Biochemist: The target is a VRR-NUC domain-containing protein from Spirosoma.

Target sequence: MPDLITADQFQALNKKKPAKGNPEHDLQCQVVSDFDRDYPDYEGLLYAIPNGAKLPFKNVTNKKTGKVSRYCPEALKLKAEGLRPGVPDLCLPVPKGRYHGLYVEMKYGDNKPTAEQNYWMQRLTKLGYCCRVCYTRAEAKHIFKTYLSL

Starting minibinder: NEEDEDELEYFEYLMRQLARSGEAPDILAEAQAIRAEYYRAVREAFRRNGGRISRRRLQEIQARYLEQLNRVRDANMIRIFDIQGRMAQ

Predicted complex (target, then binder):
Amino acid sequence: MPDLITADQFQALNKKKPAKGNPEHDLQCQVVSDFDRDYPDYEGLLYAIPNGAKLPFKNVTNKKTGKVSRYCPEALKLKAEGLRPGVPDLCLPVPKGRYHGLYVEMKYGDNKPTAEQNYWMQRLTKLGYCCRVCYTRAEAKHIFKTYLSL
Amino acid sequence: NEEDEDELEYFEYLMRQLARSGEAPDILAEAQAIRAEYYRAVREAFRRNGGRISRRRLQEIQARYLEQLNRVRDANMIRIFDIQGRMAQ
Repeated sequence: MPDLITADQFQALNKKKPAKGNPEHDLQCQVVSDFDRDYPDYEGLLYAIPNGAKLPFKNVTNKKTGKVSRYCPEALKLKAEGLRPGVPDLCLPVPKGRYHGLYVEMKYGDNKPTAEQNYWMQRLTKLGYCCRVCYTRAEAKHIFKTYLSL
Repeated sequence: NEEDEDELEYFEYLMRQLARSGEAPDILAEAQAIRAEYYRAVREAFRRNGGRISRRRLQEIQARYLEQLNRVRDANMIRIFDIQGRMAQ
């Protein structure tokens, strides 16, 4: 950046550049890494819950009908092992205040929780768990700071 | 810097959440007043320096802005946390 900034350059700085690759994945990695650094007494307790969001589905064409379907050979095994689509991405199983633990759903940009994700968060909330949705790295830090102070 | 940019983005999201909620108009009004002062300070800095601002001066103004917003958030930490939880439902 130049040492002197014009008004037009200031407006350009306020615009966020389009994210490349998988920005929600990158955010989640940063959140987990930050947590272990910020809270060494709780290192490893913020863990990811497999929910199928990143399963390697392949397109498979039925030769008789021409229909295309998505196929993931691991999906049947994982579902049998207890994988639950829509379950929040992260869990912190540390009880605080009235809560038995914290679940965090990761989102990026303007993406909103799906109906299935909202259903799971409502179920967990009724069972006495804290559920939050997180869009930024700074928001995550505030979520954990607040939760751990309860 | 990158940490300040992330925090600026966070506060924009927070203000949108509070506006959608309607549950804390006092917190939102205070944050909006701080943001108005921030933009006023930036405009004044441009005016005083021929339509330009140094990177250092902009960073100083942004740091003051973030300091003020962090004080509001910290003073209302539990209220904001509870509002965000209800909106996740």

Every structure and binding outcome here is a computed prediction, with no measurement behind it.

What does p.Arg52Ala do? The binder's loop arginine rests against target Leu4.

Structural biologist: Predicted binding is about the same. Alanine only grazes target Ile5 and Thr6, so the long side chain appears dispensable. The starting design remains the incumbent, the one each mutant is built from and compared with.

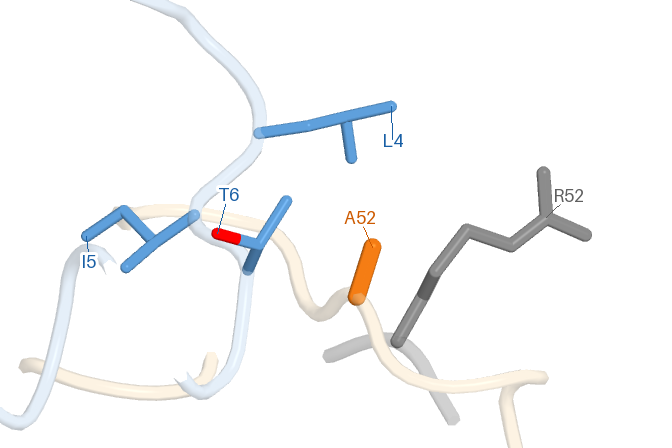
Close-up of p.Arg52Ala, with the old side chain gray, the new one orange, and target Leu4, Ile5 and Thr6 blue. Only one of the repeated predictions is pictured each time, with dashes for its possible hydrogen bonds; the description keeps to bonds found in a majority of the models.

Biochemist: In helix 3, binder Phe81 contacts target Cys130, Arg132, Ile143, Thr146 and Tyr147, and its backbone hydrogen-bonds to Arg132. What about p.Phe81Leu?

Structural biologist: It is predicted to destabilize the complex severely. The binder can no longer be placed reliably. Leucine is also hydrophobic, but probably cannot fill this pocket as the broad, flat ring does.

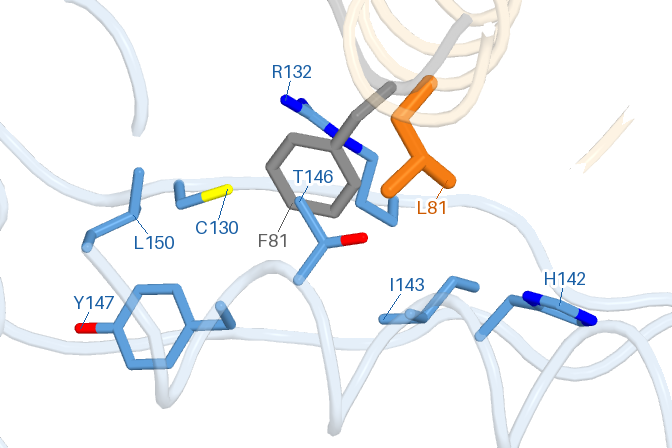
The p.Phe81Leu site among target Cys130, Arg132, Ile143, Thr146 and Tyr147.

Biochemist: And p.Asp6Met, in helix 1? The aspartate touches target Arg137 and hydrogen-bonds to the backbone of Ala138.

Structural biologist: A large predicted loss. Methionine finds no lasting partner, and binder Glu9 loses contact with target Thr136. A short, acidic hydrogen-bond acceptor probably suits this polar spot better than a greasy chain.

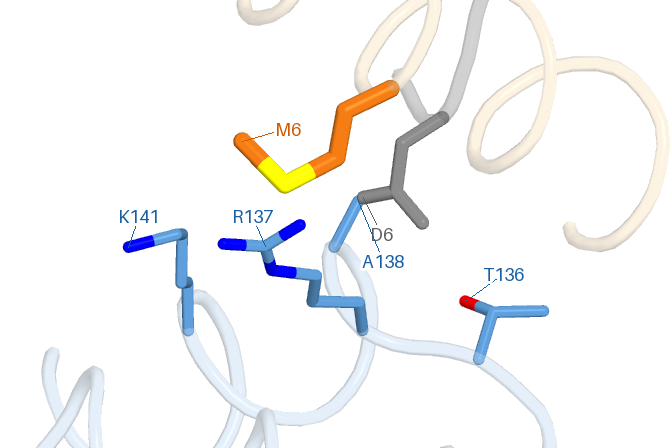
The p.Asp6Met site with target Thr136, Arg137 and Ala138.

Biochemist: Binder Gly85, in helix 3, just brushes target Cys131 and Arg132. How does p.Gly85Ala fare?

Structural biologist: This mutant is expected to be a far weaker binder. It has no dependable docking arrangement, so contacts cannot explain why. Perhaps the helix lies too close to the target to admit a methyl group.

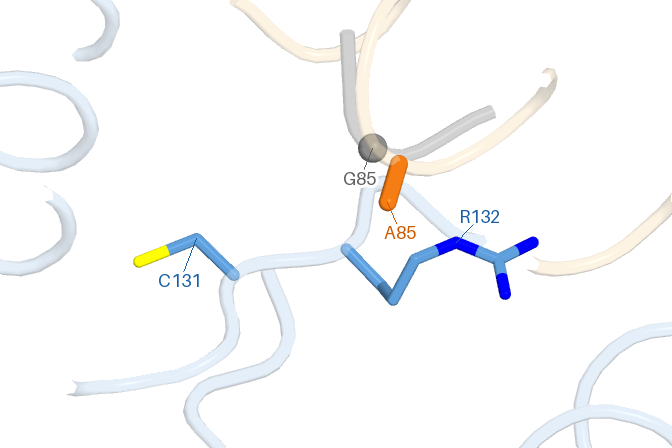
The p.Gly85Ala site beside target Cys131 and Arg132.

Biochemist: What happens with p.Tyr10Lys? That helix 1 ring lies against target Ala138, Glu139 and His142.

Structural biologist: The modelled interface deteriorates sharply, and no clear binding mode emerges. Lysine could in principle pair with Glu139, but apparently cannot replace the ring's packing surface.

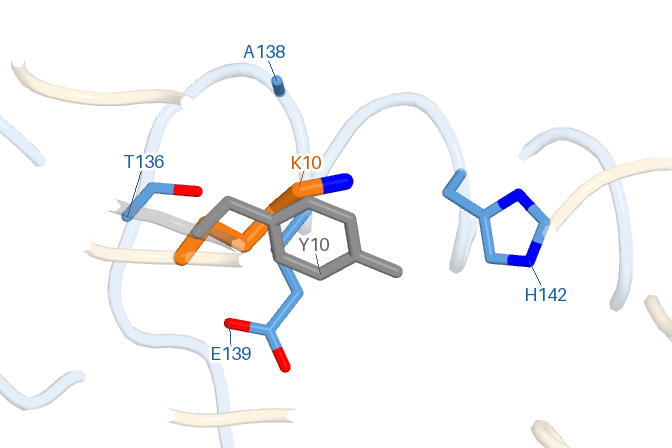
The p.Tyr10Lys site with target Ala138, Glu139 and His142.

Biochemist: Binder Arg73, in helix 3, leans on target His142 and hydrogen-bonds to it. Does reversing the charge with p.Arg73Glu matter?

Structural biologist: Hardly, in the prediction. Glutamate keeps both interactions with His142, suggesting that the sign of the charge counts for little here.

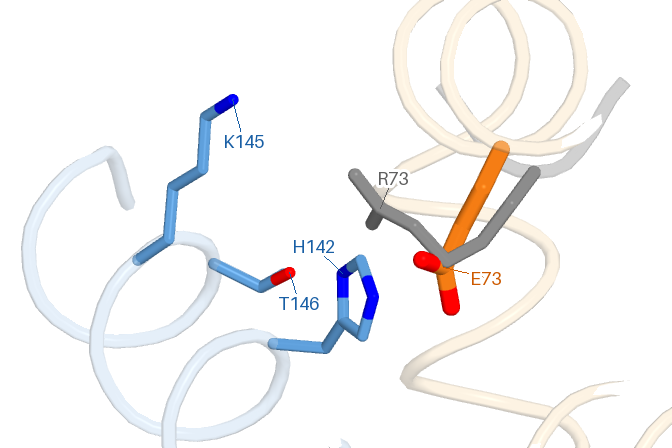
The p.Arg73Glu site near target His142, Lys145 and Thr146.

Biochemist: The binder's loop residue Ile53 meets target Ile5 through packing and a backbone-to-backbone hydrogen bond. What follows from p.Ile53Trp?

Structural biologist: A predicted loss. The backbone bond survives, but tryptophan packs against target Phe10 instead, and binder Arg55 loses its hydrogen bond to the backbone of target Pro2. The bulk may unsettle the fit along the target's N-terminal segment.

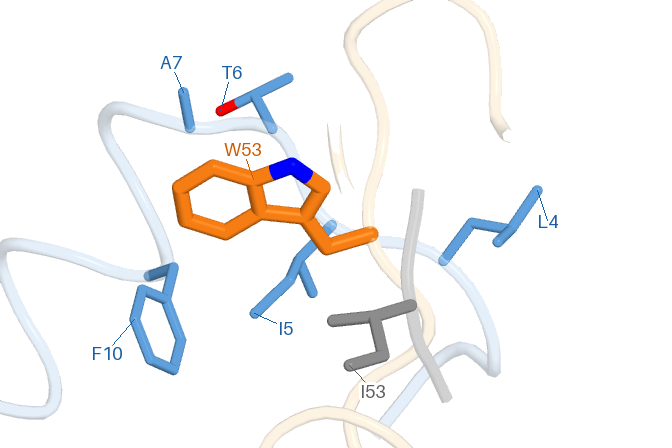
The p.Ile53Trp site with target Ile5 and Phe10.

Biochemist: Next door is p.Ser54Glu, where serine skims target Asp3 and Leu4. Any effect?

Structural biologist: The modelled complex is about as stable as before. Glutamate settles against Leu4, apparently adding little, and the starting design is still the incumbent.

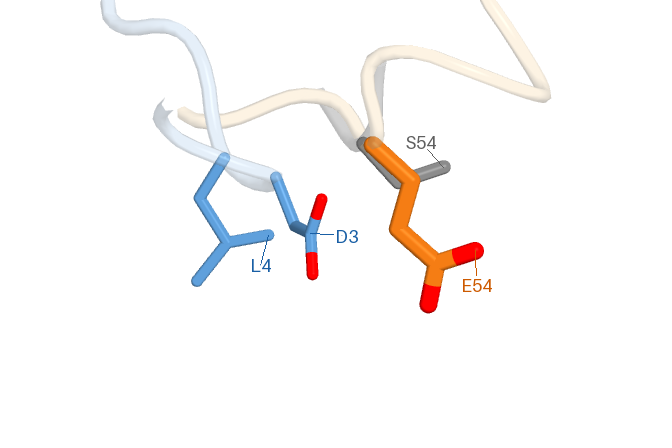
The p.Ser54Glu site beside target Asp3 and Leu4.

Biochemist: What about p.Arg73Trp, replacing the arginine that touches and hydrogen-bonds to target His142?

Structural biologist: It is predicted to stabilize the complex and becomes the incumbent. Tryptophan gives up the hydrogen bond but spans target His142 and Lys145. Elsewhere, binder Ile78 reaches target Leu150, while binder Asp6 releases target Arg137 and Ala138. Since arginine and glutamate fare alike, broad aromatic packing is the likely advantage.

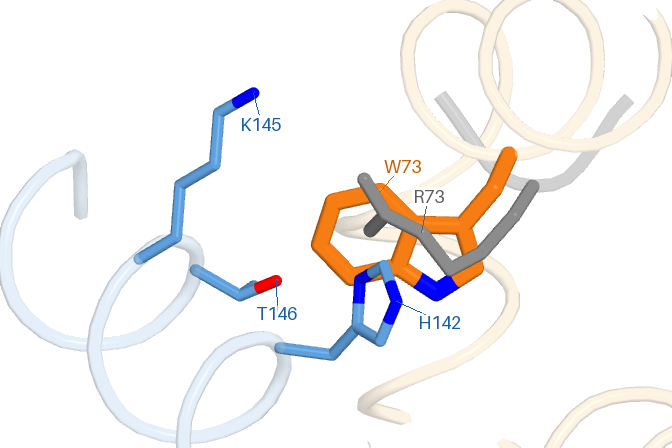
The p.Arg73Trp site near target His142, Lys145 and Thr146.

Biochemist: With Trp73 carried forward, how does p.Arg52Gln affect the loop's contact with target Leu4?

Structural biologist: Expected binding holds steady. Glutamine still lies against Leu4, so that contact seems not to need a charge.

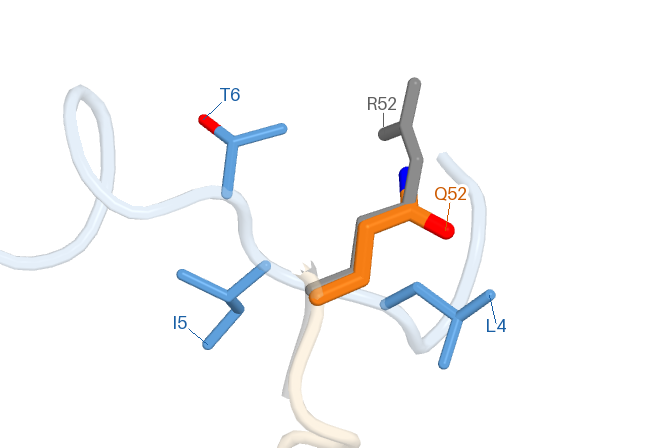
The p.Arg52Gln site with target Leu4, Ile5 and Thr6.

Biochemist: And p.Asn49Tyr, at a loop position that scarcely reaches target Leu4?

Structural biologist: There is no appreciable predicted change. Tyrosine makes no persistent contact with the target, so its ring probably goes unused.

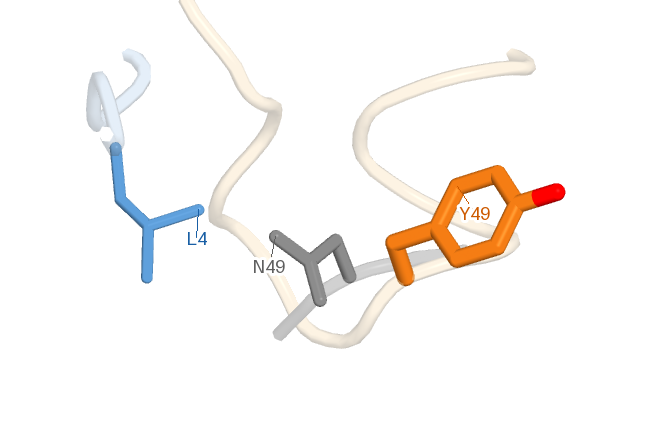
The p.Asn49Tyr site with target Leu4.

Biochemist: Binder Asp74, in helix 3, forms a salt bridge with target Lys145. What does p.Asp74Tyr bring?

Structural biologist: A predicted gain, so Tyr74 joins Trp73 in the incumbent. Tyrosine only brushes Lys145, but target His142 gains packing from binder Glu7 and a hydrogen bond from binder Asn70. The benefit may be indirect, as the tyrosine's own contacts don't account for it.

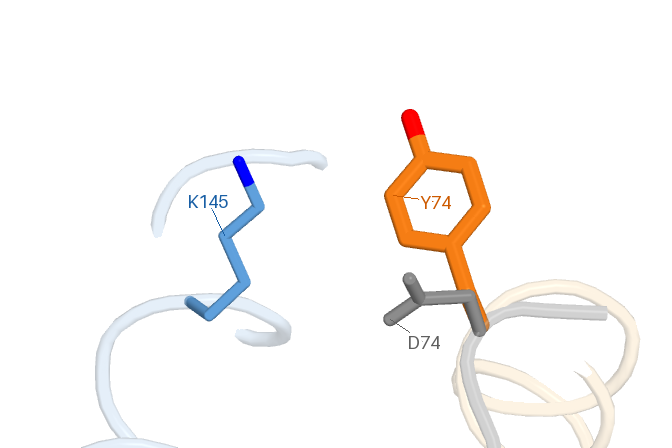
The p.Asp74Tyr site beside target Lys145.

Biochemist: In this incumbent, helix 1's Tyr13 makes only glancing contact with target Tyr135 and Glu139. What about p.Tyr13Lys?

Structural biologist: The modelled interface improves, and this mutant takes over as incumbent. Lysine forms a salt bridge with Glu139, although some packing disappears elsewhere, including binder Tyr10 on target Ala138. A complementary charge is probably worth more than a loosely engaged ring. Compare binder position 10, where the same substitution removes a well-packed one.

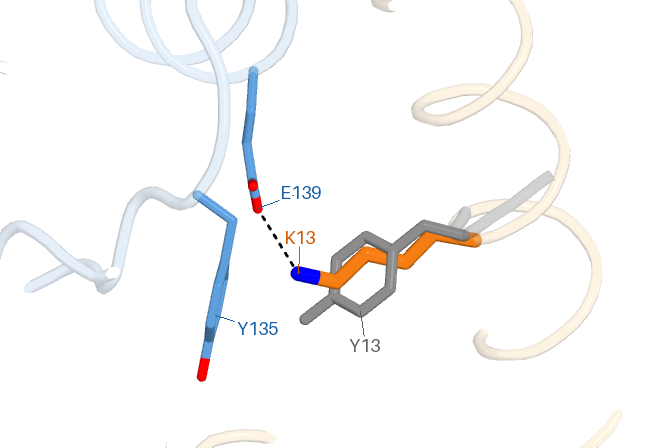
The p.Tyr13Lys site with target Tyr135 and Glu139.

Biochemist: Binder Val42, in helix 2, sits against target Phe10. How does p.Val42Tyr compare?

Structural biologist: It is expected to bind about equally well. Tyrosine keeps the contact, but binder Phe46 loses its own with Phe10, so the larger ring may merely redistribute the packing.

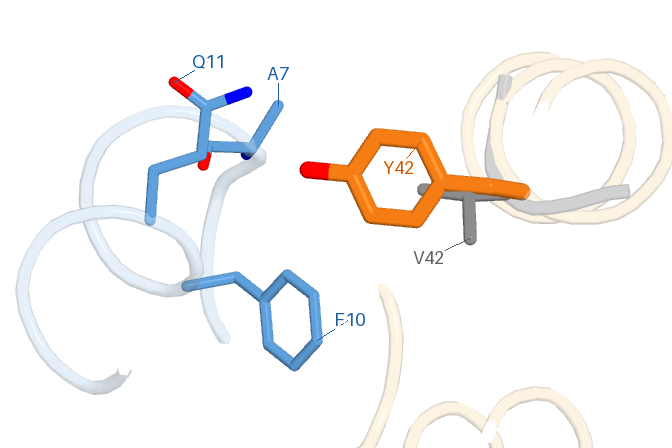
The p.Val42Tyr site with target Ala7, Phe10 and Gln11.

Biochemist: What of p.Glu9Arg? That helix 1 glutamate makes a salt bridge with target Lys16.

Structural biologist: The prediction is essentially unchanged. Arginine loses the bridge and only grazes target Lys15, suggesting that this ion pair contributes little.

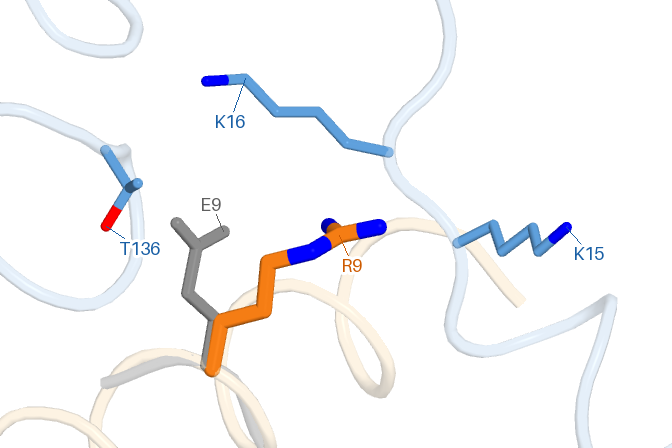
The p.Glu9Arg site near target Lys15 and Lys16.

Biochemist: Binder Ile78, in helix 3, touches target Leu150. Does p.Ile78Val alter things?

Structural biologist: Computed stability stays level. Valine still reaches Leu150, so the smaller hydrophobic side chain seems sufficient.

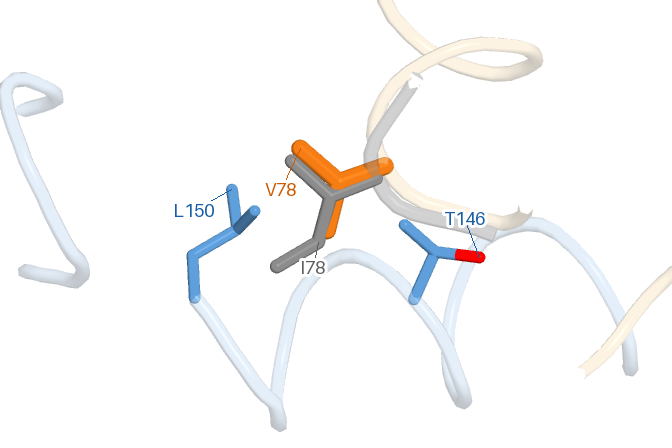
The p.Ile78Val site with target Thr146 and Leu150.

Biochemist: And p.Phe11Ser, in helix 1, where the ring has marginal contact with target His142?

Structural biologist: Neither a gain nor a loss is predicted. Serine has no steady partner, and nearby contacts reshuffle. This ring is probably peripheral to the interface.

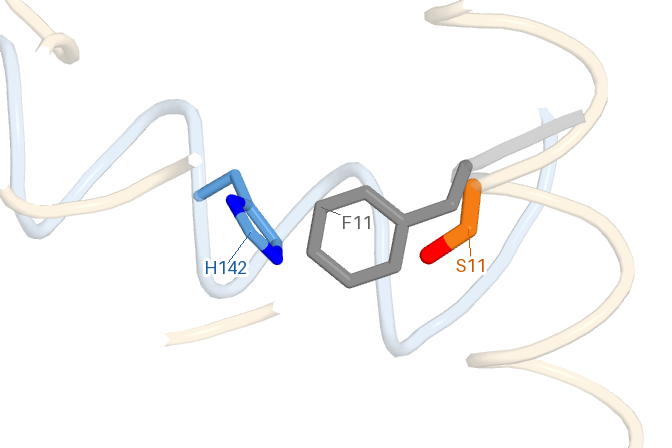
The p.Phe11Ser site with target His142.

Biochemist: How about p.Arg52Met, at the loop arginine resting on target Leu4?

Structural biologist: It is predicted to match the incumbent, which stays. Methionine touches target Leu4 and Thr6, but with alanine and glutamine also neutral, this position looks permissive.

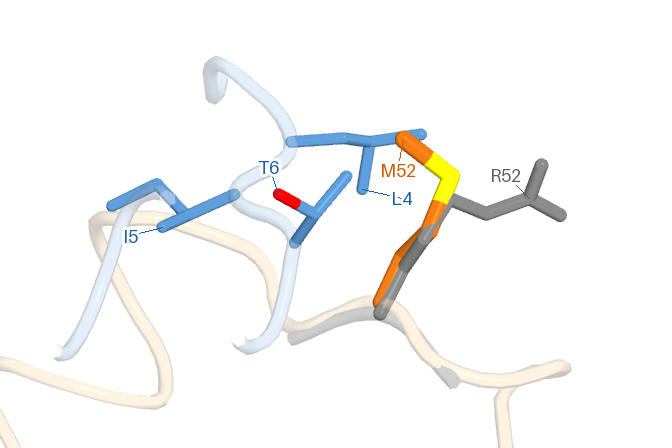
The p.Arg52Met site with target Leu4, Ile5 and Thr6.

Biochemist: Which design comes out best overall?

Structural biologist: The one carrying p.Tyr13Lys, p.Arg73Trp and p.Asp74Tyr. It is expected to be a much stronger binder than the starting design, and its interface is modelled with confidence.

Its sequence: NEEDEDELEYFEKLMRQLARSGEAPDILAEAQAIRAEYYRAVREAFRRNGGRISRRRLQEIQARYLEQLNRVWYANMIRIFDIQGRMAQ

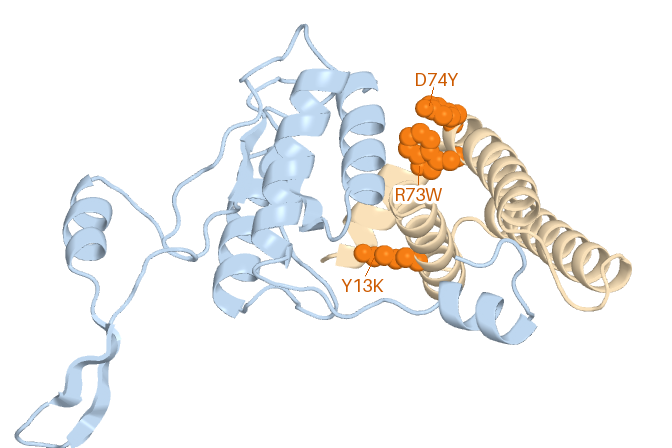
The whole final complex, with the target pale blue, the binder pale orange, and side chains that differ from the start as orange spheres.

Biochemist: So what does this target want from a binder?

Structural biologist: The predictions favor engaging two surfaces. On the target's C-terminal region, they favor aromatic binder residues: Phe81 in the pocket around target Ile143 and Tyr147, Tyr10 against target Glu139 and His142, and Trp73 across target His142 and Lys145. Tyrosine is preferred to aspartate at binder position 74, for less clear reasons. Selected charges also appear useful. Binder Lys13 pairs with target Glu139, and in the final model binder Asp6 pairs with target Lys16.

On the target's N-terminal segment, binder Ile53 and Arg55 make backbone hydrogen bonds with target Ile5 and Asp3, and isoleucine is favored over tryptophan at 53. The binder's hydrophobic Val42, Phe46 and Leu58 gather around target Phe10, though no mutant tests positions 46, 55 or 58.

The predictions argue against shrinking binder Phe81 to leucine, trading Tyr10 for lysine, replacing Asp6 with methionine, or adding even a methyl group at Gly85. Binder positions 9, 11, 42, 49, 52, 54 and 78 tolerate the mutations tried, with no predicted gain.